Designing a minibinder for dynein light chain roadblock

The target is roadblock, a small light chain of the dynein motor complex. Its binding site spans a helix and the neighbouring beta sheet, including an exposed edge strand.

The target sequence: MSCCFIFSPKQAEVEETLKRIQTHKGVIGTIVVNAEGIPIRTTLDNSTTVQYAGLLHQLTMKARSTVRDLDPQNDLTFLRIRSKKHEIMVAPDKEYLLIVIQNPSE

The starting design, a 90-residue minibinder: SIILKAIRAVALFARYLRRRGGGGALVVKRNDEEAREELRRFLRFFGLEVDEEEIEAIVIRLNVNDDDDDEVIYVYIYAKNPRRRSSSSS

The two are predicted to dock like this:
Amino acid sequence: MSCCFIFSPKQAEVEETLKRIQTHKGVIGTIVVNAEGIPIRTTLDNSTTVQYAGLLHQLTMKARSTVRDLDPQNDLTFLRIRSKKHEIMVAPDKEYLLIVIQNPSE
Amino acid sequence: SIILKAIRAVALFARYLRRRGGGGALVVKRNDEEAREELRRFLRFFGLEVDEEEIEAIVIRLNVNDDDDDEVIYVYIYAKNPRRRSSSSS
Repeated sequence: MSCCFIFSPKQAEVEETLKRIQTHKGVIGTIVVNAEGIPIRTTLDNSTTVQYAGLLHQLTMKARSTVRDLDPQNDLTFLRIRSKKHEIMVAPDKEYLLIVIQNPSE
Repeated sequence: SIILKAIRAVALFARYLRRRGGGGALVVKRNDEEAREELRRFLRFFGLEVDEEEIEAIVIRLNVNDDDDDEVIYVYIYAKNPRRRSSSSS
């Protein structure tokens, strides 16, 4: 009995997960990035995708390092960036990042 | 870009942890109540079955002094805390 089998991008179901998330209200776009920071799936234009993928990959690496500096037994689970205009959620899973951009208002 | 500001906020937080505390526009809170409420939304959104009690939430607030449009950004870092064991109190 495994509690982690529901969220597994390795199952090659990334496109179905991306499509499901994109149907939620307020979602502007989604991006999947590999371990090297290269976008492999996106619902956004190429320019935005490349910019976001590179920067969010960098952010995730710094955040993971910081979490482990704080407590070596902890691991980064989620990231969220919020401003008045945007909310960006980042869910790392092994060697992939799932990035969701959405409106902060509902 | 807000992502560049977020990267700067995390980098400043990391330096604060390693070297010295130090003023500026950086505010750090652990286990903020609002951040924990939003964690529940995250778990549902991604379809994850994780005990919320095992997740520690760190909020980094970076202030940009702009009176017309509040340019405050928040970076939420959620980290699993394996030291927290389940207690049978339900």

The binder's first helix lies along the target's Leu55, Leu59 and Thr66. Its second helix covers the sheet around target Phe78 and Met89, and its third strand pairs with the sheet's edge. All structures and outcomes here are computed predictions, untested by experiment. Each variant is compared with its parent, the best design up to that point.

I7P+D69R+Y78F is predicted to be strongly deleterious. Binder Ile7 rests against target Leu55, Gln58, Leu59 and Lys62, while proline holds none of them, and the binder shifts. Lacking a backbone NH, proline probably distorts the first helix. Binder position 69 also loses its salt bridge to target Lys85, whereas position 78 keeps its strand pairing.

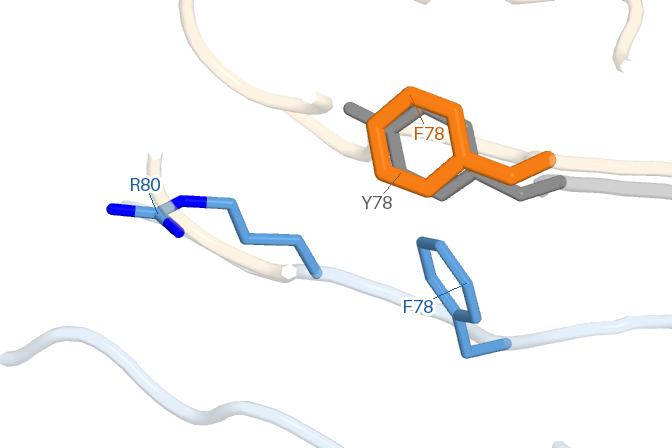
Y78F beside target Phe78 and Arg80, with the old side chain in gray, the new one in orange and target residues in blue. Dashes in these pictures mark polar contacts in a single prediction; the text goes by what most predictions agree on, which may be fewer bonds.

With A6R+L39S+F45Y+I58E, predicted affinity is much lower. The binder's small Ala6 fits against target Leu59 and Ile81, where arginine finds no stable contact, and its Ser39 only grazes the target Phe78 that leucine covered. Binder Tyr45 adds a hydrogen bond to target Gln102, but the pose moves, and the lost nonpolar packing probably outweighs that gain.

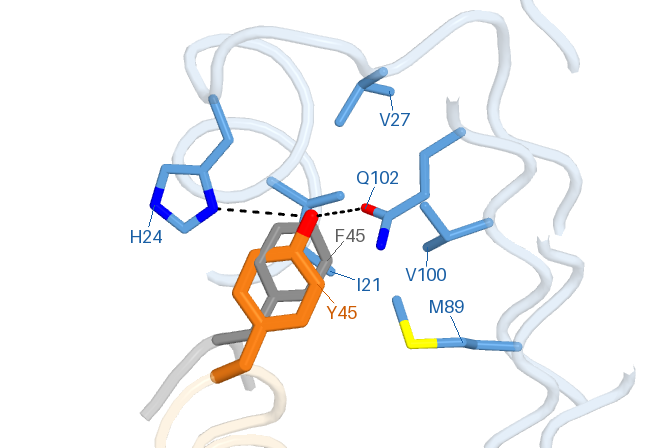
F45Y among target Ile21, His24, Met89 and Gln102.

The modelled interface deteriorates sharply with F42W+F46V+V75Y+A79N. Binder Phe46 reaches into a hydrophobic patch of target Ile21, Phe78, Ala91, Leu98 and Val100, of which valine retains only Ile21. Binder Trp42 picks up target Val100 but leaves Arg80, and position 79 trades target Val67 for Asn74. The underfilled patch is a likely cause, though no substitution is isolated.

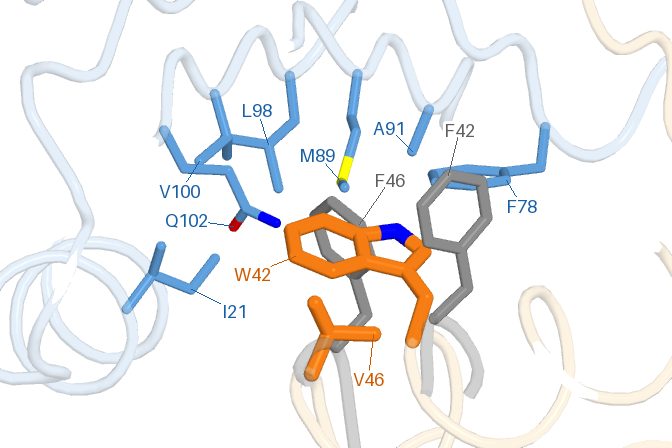
F46V and F42W with target Ile21, Phe78, Met89, Ala91, Leu98 and Val100.

I7M+E38R+Y78L is much less likely to bind, by the model. Binder Met7 lacks isoleucine's contacts with target Leu55 and Lys62, and the pose shifts, so a flexible chain may brace this helix less well. Binder Arg38 brings a positive charge near the target's Arg80, at an unknown cost, while binder Leu78 preserves the strand pairing.

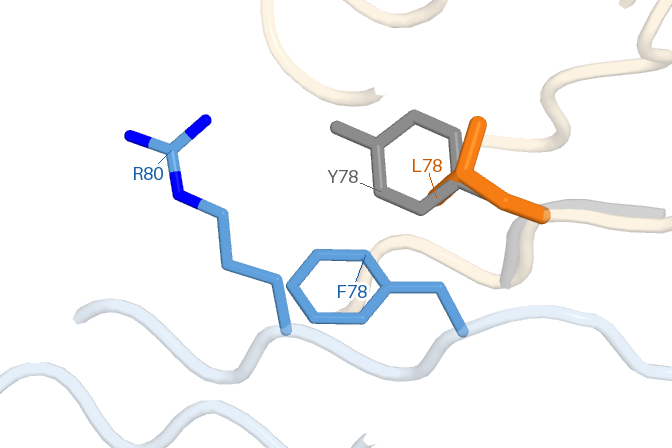
Y78L next to target Phe78 and Arg80.

V10S+F42I+I55L lowers predicted affinity greatly. Binder Ile42 keeps the same partners as phenylalanine, and Leu55 of the binder gains target Thr77. The losses lie in the first helix, where Ser10 gives up target Lys62 and binder Ala6 and Ile7 also shed contacts. Serine, polar and a weak helix former, probably suits the surface around target Leu59 poorly.

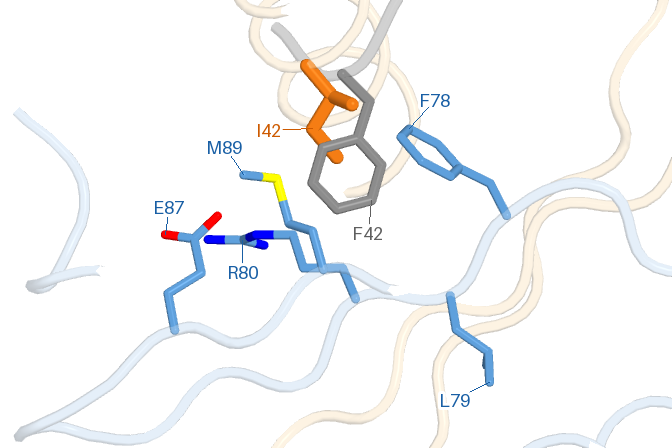
F42I facing target Phe78, Arg80 and Met89.

S1A+A14I+I73E+Y74L is predicted to be deleterious. Yet binder Ile14 settles against target Thr66, Glu73 makes a backbone hydrogen bond with target Arg82, and Leu74 leans on that same arginine. Little is lost beyond binder Ile7's contact with target Gln58, so the contacts do not explain the result.

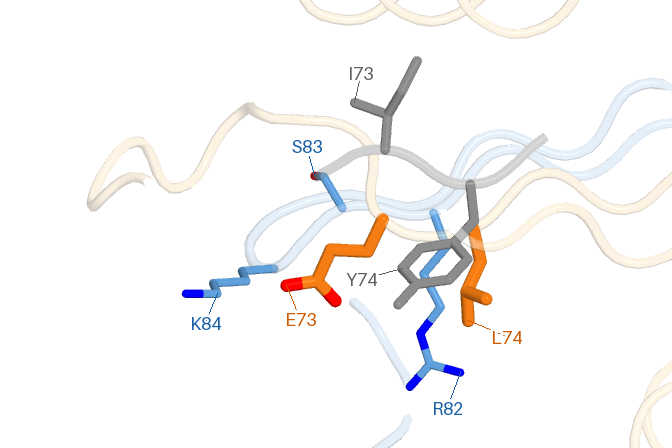
Y74L and I73E alongside target Arg82, Ser83 and Lys84.

For L4F+R18Y+R41W+R83Q, predicted affinity is lower. Binder Phe4 meets target Leu55 as leucine did, and the other new side chains make glancing contact at most. However, binder Ile3 loses target Leu56 and Ile88, and Ala6 loses target Leu59. The larger ring at position 4 may unseat the start of the helix.

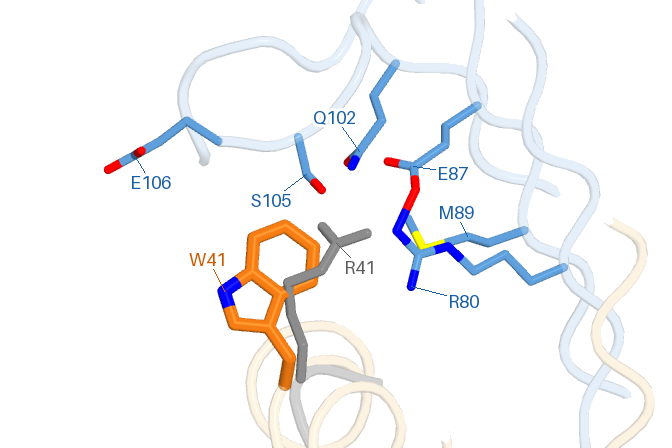
R41W near target Glu87, Met89 and Gln102.

F45R+Y78F+K80V is predicted to be neutral, and the parent stays. Binder Arg45 replaces nonpolar packing with hydrogen bonds to target His24, Lys25 and Gln102, which suggests that this spot can accept polar chemistry. Binder positions 78 and 80 keep their backbone bonds to the target's edge, which need no particular side chain.

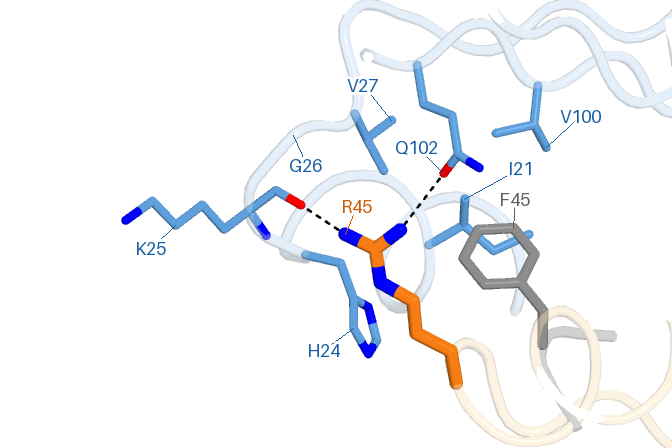
F45R with target Ile21, His24, Lys25 and Gln102.

The model makes I3N+R18H+R41N less likely to bind. Binder Ile3 nestles among target Tyr52, Leu55, Leu56 and Ile88, whereas asparagine merely brushes target Ser83, and the binder moves. Positions 18 and 41 of the binder have no lasting target contact before or after, so a polar amide at a hydrophobic site is the likeliest cause.

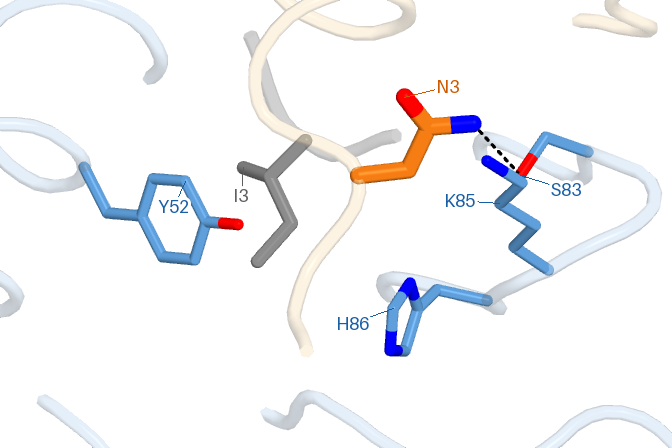
I3N near target Tyr52, Ser83 and His86, with the old binder laid onto the new pose.

L17A+E38R+F42M+F45M is predicted to be beneficial and becomes the parent. Binder Met42 retains target Phe78 and Met89, while Met45 retains target Ile21, His24 and Met89 and adds a backbone hydrogen bond to target Arg20. Flexible methionines may mould well to this surface. Binder Arg38 sits near the like-charged target Arg80 but forms a salt bridge with target Glu106, and binder Glu34 now pairs with Arg80. Binder Ala17 largely releases target Leu70. The credit belongs to the set, though E38R, also present in an earlier failed variant, is evidently tolerable here.

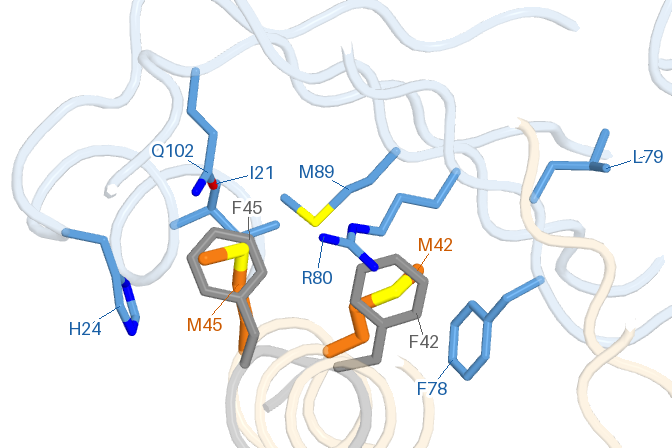
F45M and F42M against target Ile21, His24, Phe78 and Met89.

Predicted affinity falls steeply with F13R+F46P+I58V+Y74R. The model cannot place this binder reliably, so only the old contacts offer clues. Binder Phe13 covers target Thr66 and Leu70 in the parent, and Phe46 fills the hydrophobic patch on the target's sheet. Removing both rings while putting proline into a helix plausibly undermines both contact surfaces.

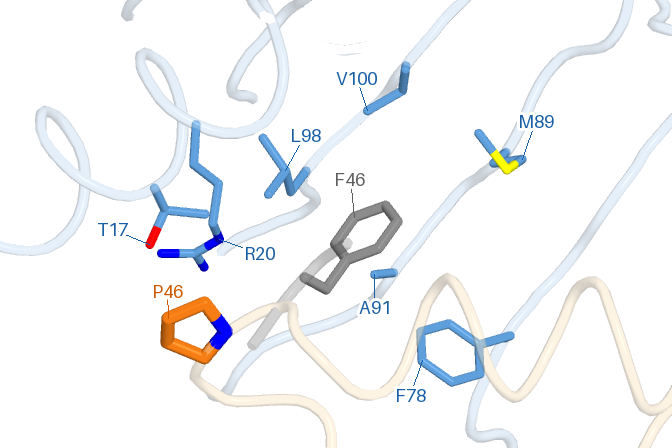
F46P laid onto the parent's pose, near target Phe78, Ala91, Leu98 and Val100.

I3Y+D68Y+D70Q+K80H is far less likely to bind, by the model, and yields no trustworthy arrangement. Tyrosine may be too bulky for the space binder Ile3 occupies between target Tyr52, Leu56 and Ile88. In the parent, binder Asp68 and Asp70 hardly engage the target and Lys80 bonds through its backbone, making them weaker suspects.

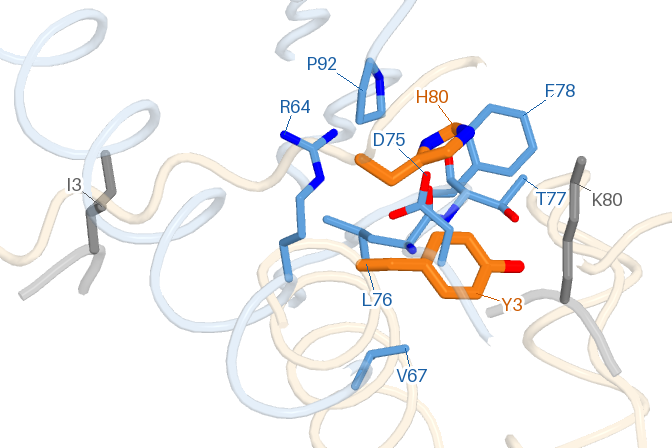
I3Y and K80H laid onto the parent's pose, with target Asp75, Leu76 and Thr77 among the residues drawn.

I2Y+I3Y+E34I is predicted to be highly deleterious. Its placement is also uncertain. Tyrosine at binder position 3 recurs, now with another ring in place of Ile2 beside target Ser83, which fits the idea of crowding. However, E34I also removes the charge that pairs with target Arg80 and Arg82.

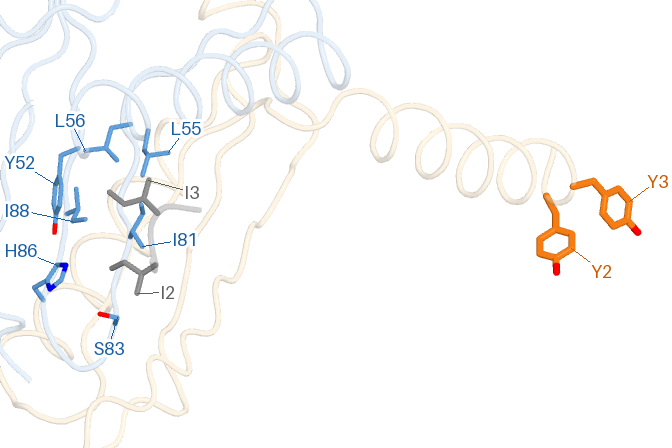
I3Y and I2Y laid onto the parent's pose, among target Tyr52, Leu56, Ser83 and Ile88.

With I2L+I3V+L39F+S90Q, the modelled interface deteriorates severely. No dependable complex emerges, although the chemical changes look modest. In the parent, binder Ile2, Ile3 and Leu39 all touch the target, the last at Phe78, while the terminal Ser90 is free. This variant alone cannot show which substitution matters.

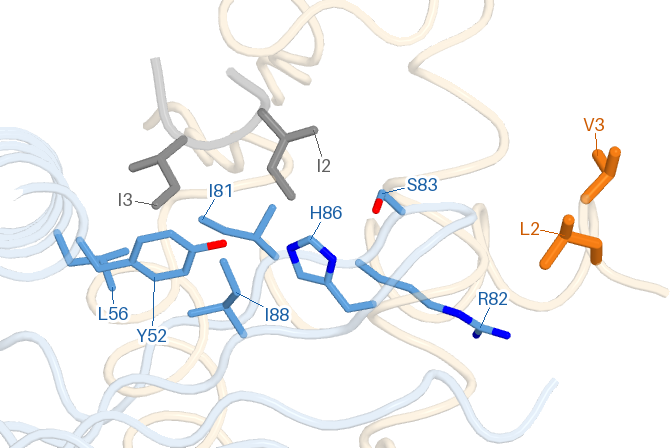
I3V and I2L laid onto the parent's pose, beside target Tyr52, Leu56, Ile81 and Ser83.

With I2L+I3V+V50I, predicted affinity is higher, and all three substitutions carry forward. Binder Leu2 adds target Ile81 to its Ser83 contact. Binder Val3 keeps target Tyr52, Leu55 and Leu56 and exchanges Ile88 for Leu59, while Ile50 skims target Thr77. Since the previous variant shares I2L+I3V, its failure now points to L39F, perhaps through crowding against target Phe78.

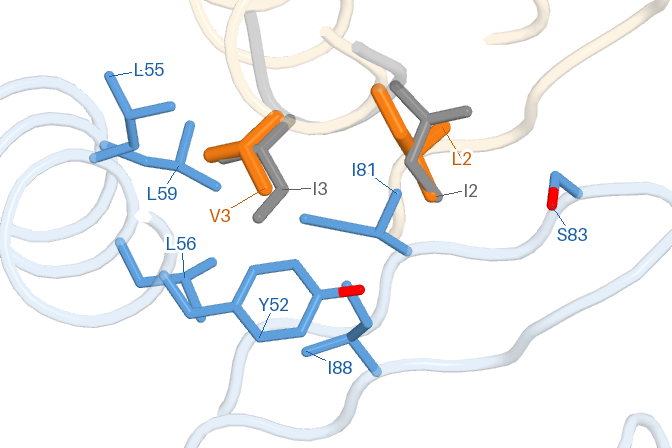
I3V and I2L among target Tyr52, Leu55, Leu56, Leu59, Ile81 and Ser83.

Y74H+Y76D+I77Y+N81S brings a large drop in predicted affinity. Locally it looks attractive: binder His74 and Ser81 hydrogen-bond to target Arg82 and Asn74 respectively, Asp76 forms a salt bridge with target Arg80, and Tyr77 presses against target Ala63, Val67, Leu76 and Leu79. But binder Leu2, Val3 and Leu4 all lose contacts. The bulkier Tyr77 may gain its packing at the first helix's expense.

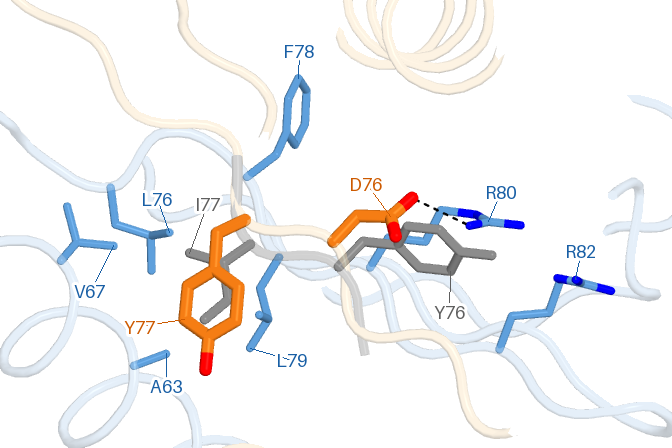
I77Y and Y76D with target Ala63, Val67, Leu76, Leu79 and Arg80.

R41E+E49D+K80R leaves predicted affinity essentially unchanged and is not kept. Binder positions 41 and 49 remain without a steady target partner, and the arginine at binder position 80 keeps lysine's backbone bond to target Asp75. A new hydrogen bond from binder Tyr78 to the target's own Arg80 brings no evident benefit.

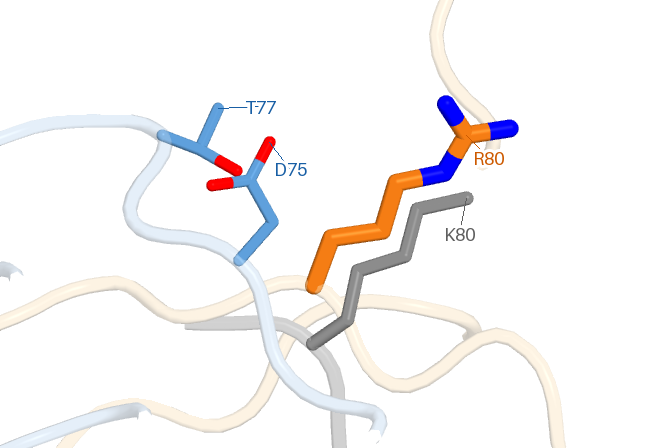
K80R beside target Asp75 and Thr77.

The best design overall combines L17A+E38R+F42M+F45M with I2L+I3V+V50I. Its interface is confidently modelled, and its predicted affinity is higher than the starting design's.

Its sequence: SLVLKAIRAVALFARYARRRGGGGALVVKRNDEEARERLRRMLRMFGLEIDEEEIEAIVIRLNVNDDDDDEVIYVYIYAKNPRRRSSSSS

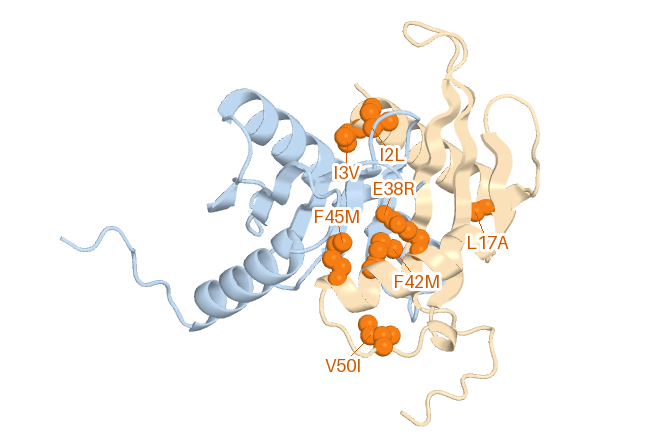
The final complex, with the target in pale blue, the binder in pale orange and side chains that differ from the start as orange spheres.

The predictions favor a binder that lays two hydrophobic helices on this target and pairs a strand with its edge. On the first helix, that means compact nonpolar side chains: Leu2, Val3, Ala6, Ile7 and Val10, facing the surface around target Leu55, Leu59 and Ile81, followed by Phe13 over target Thr66 and Leu70. Variants that put polar residues, tyrosine or proline on this face all fare worse, although each carries other substitutions too.

On the second helix, the predictions favor Phe46 in the patch around target Ala91, Leu98 and Val100, leucine at 39 against target Phe78, and methionines at 42 and 45, with 45 also appearing to tolerate arginine. Binder Glu34 complements target Arg80 and Arg82, and binder Arg38 pairs with target Glu87 in the final model. Shrinking Phe46 or changing the size of Leu39 looks risky.

Binder positions 74, 76, 78 and 80 hold the target's edge mainly through backbone hydrogen bonds, and the last two accept some side-chain variation. Extra contacts along this strand are best avoided when they come with a looser first helix, whose fit the predictions appear to value more.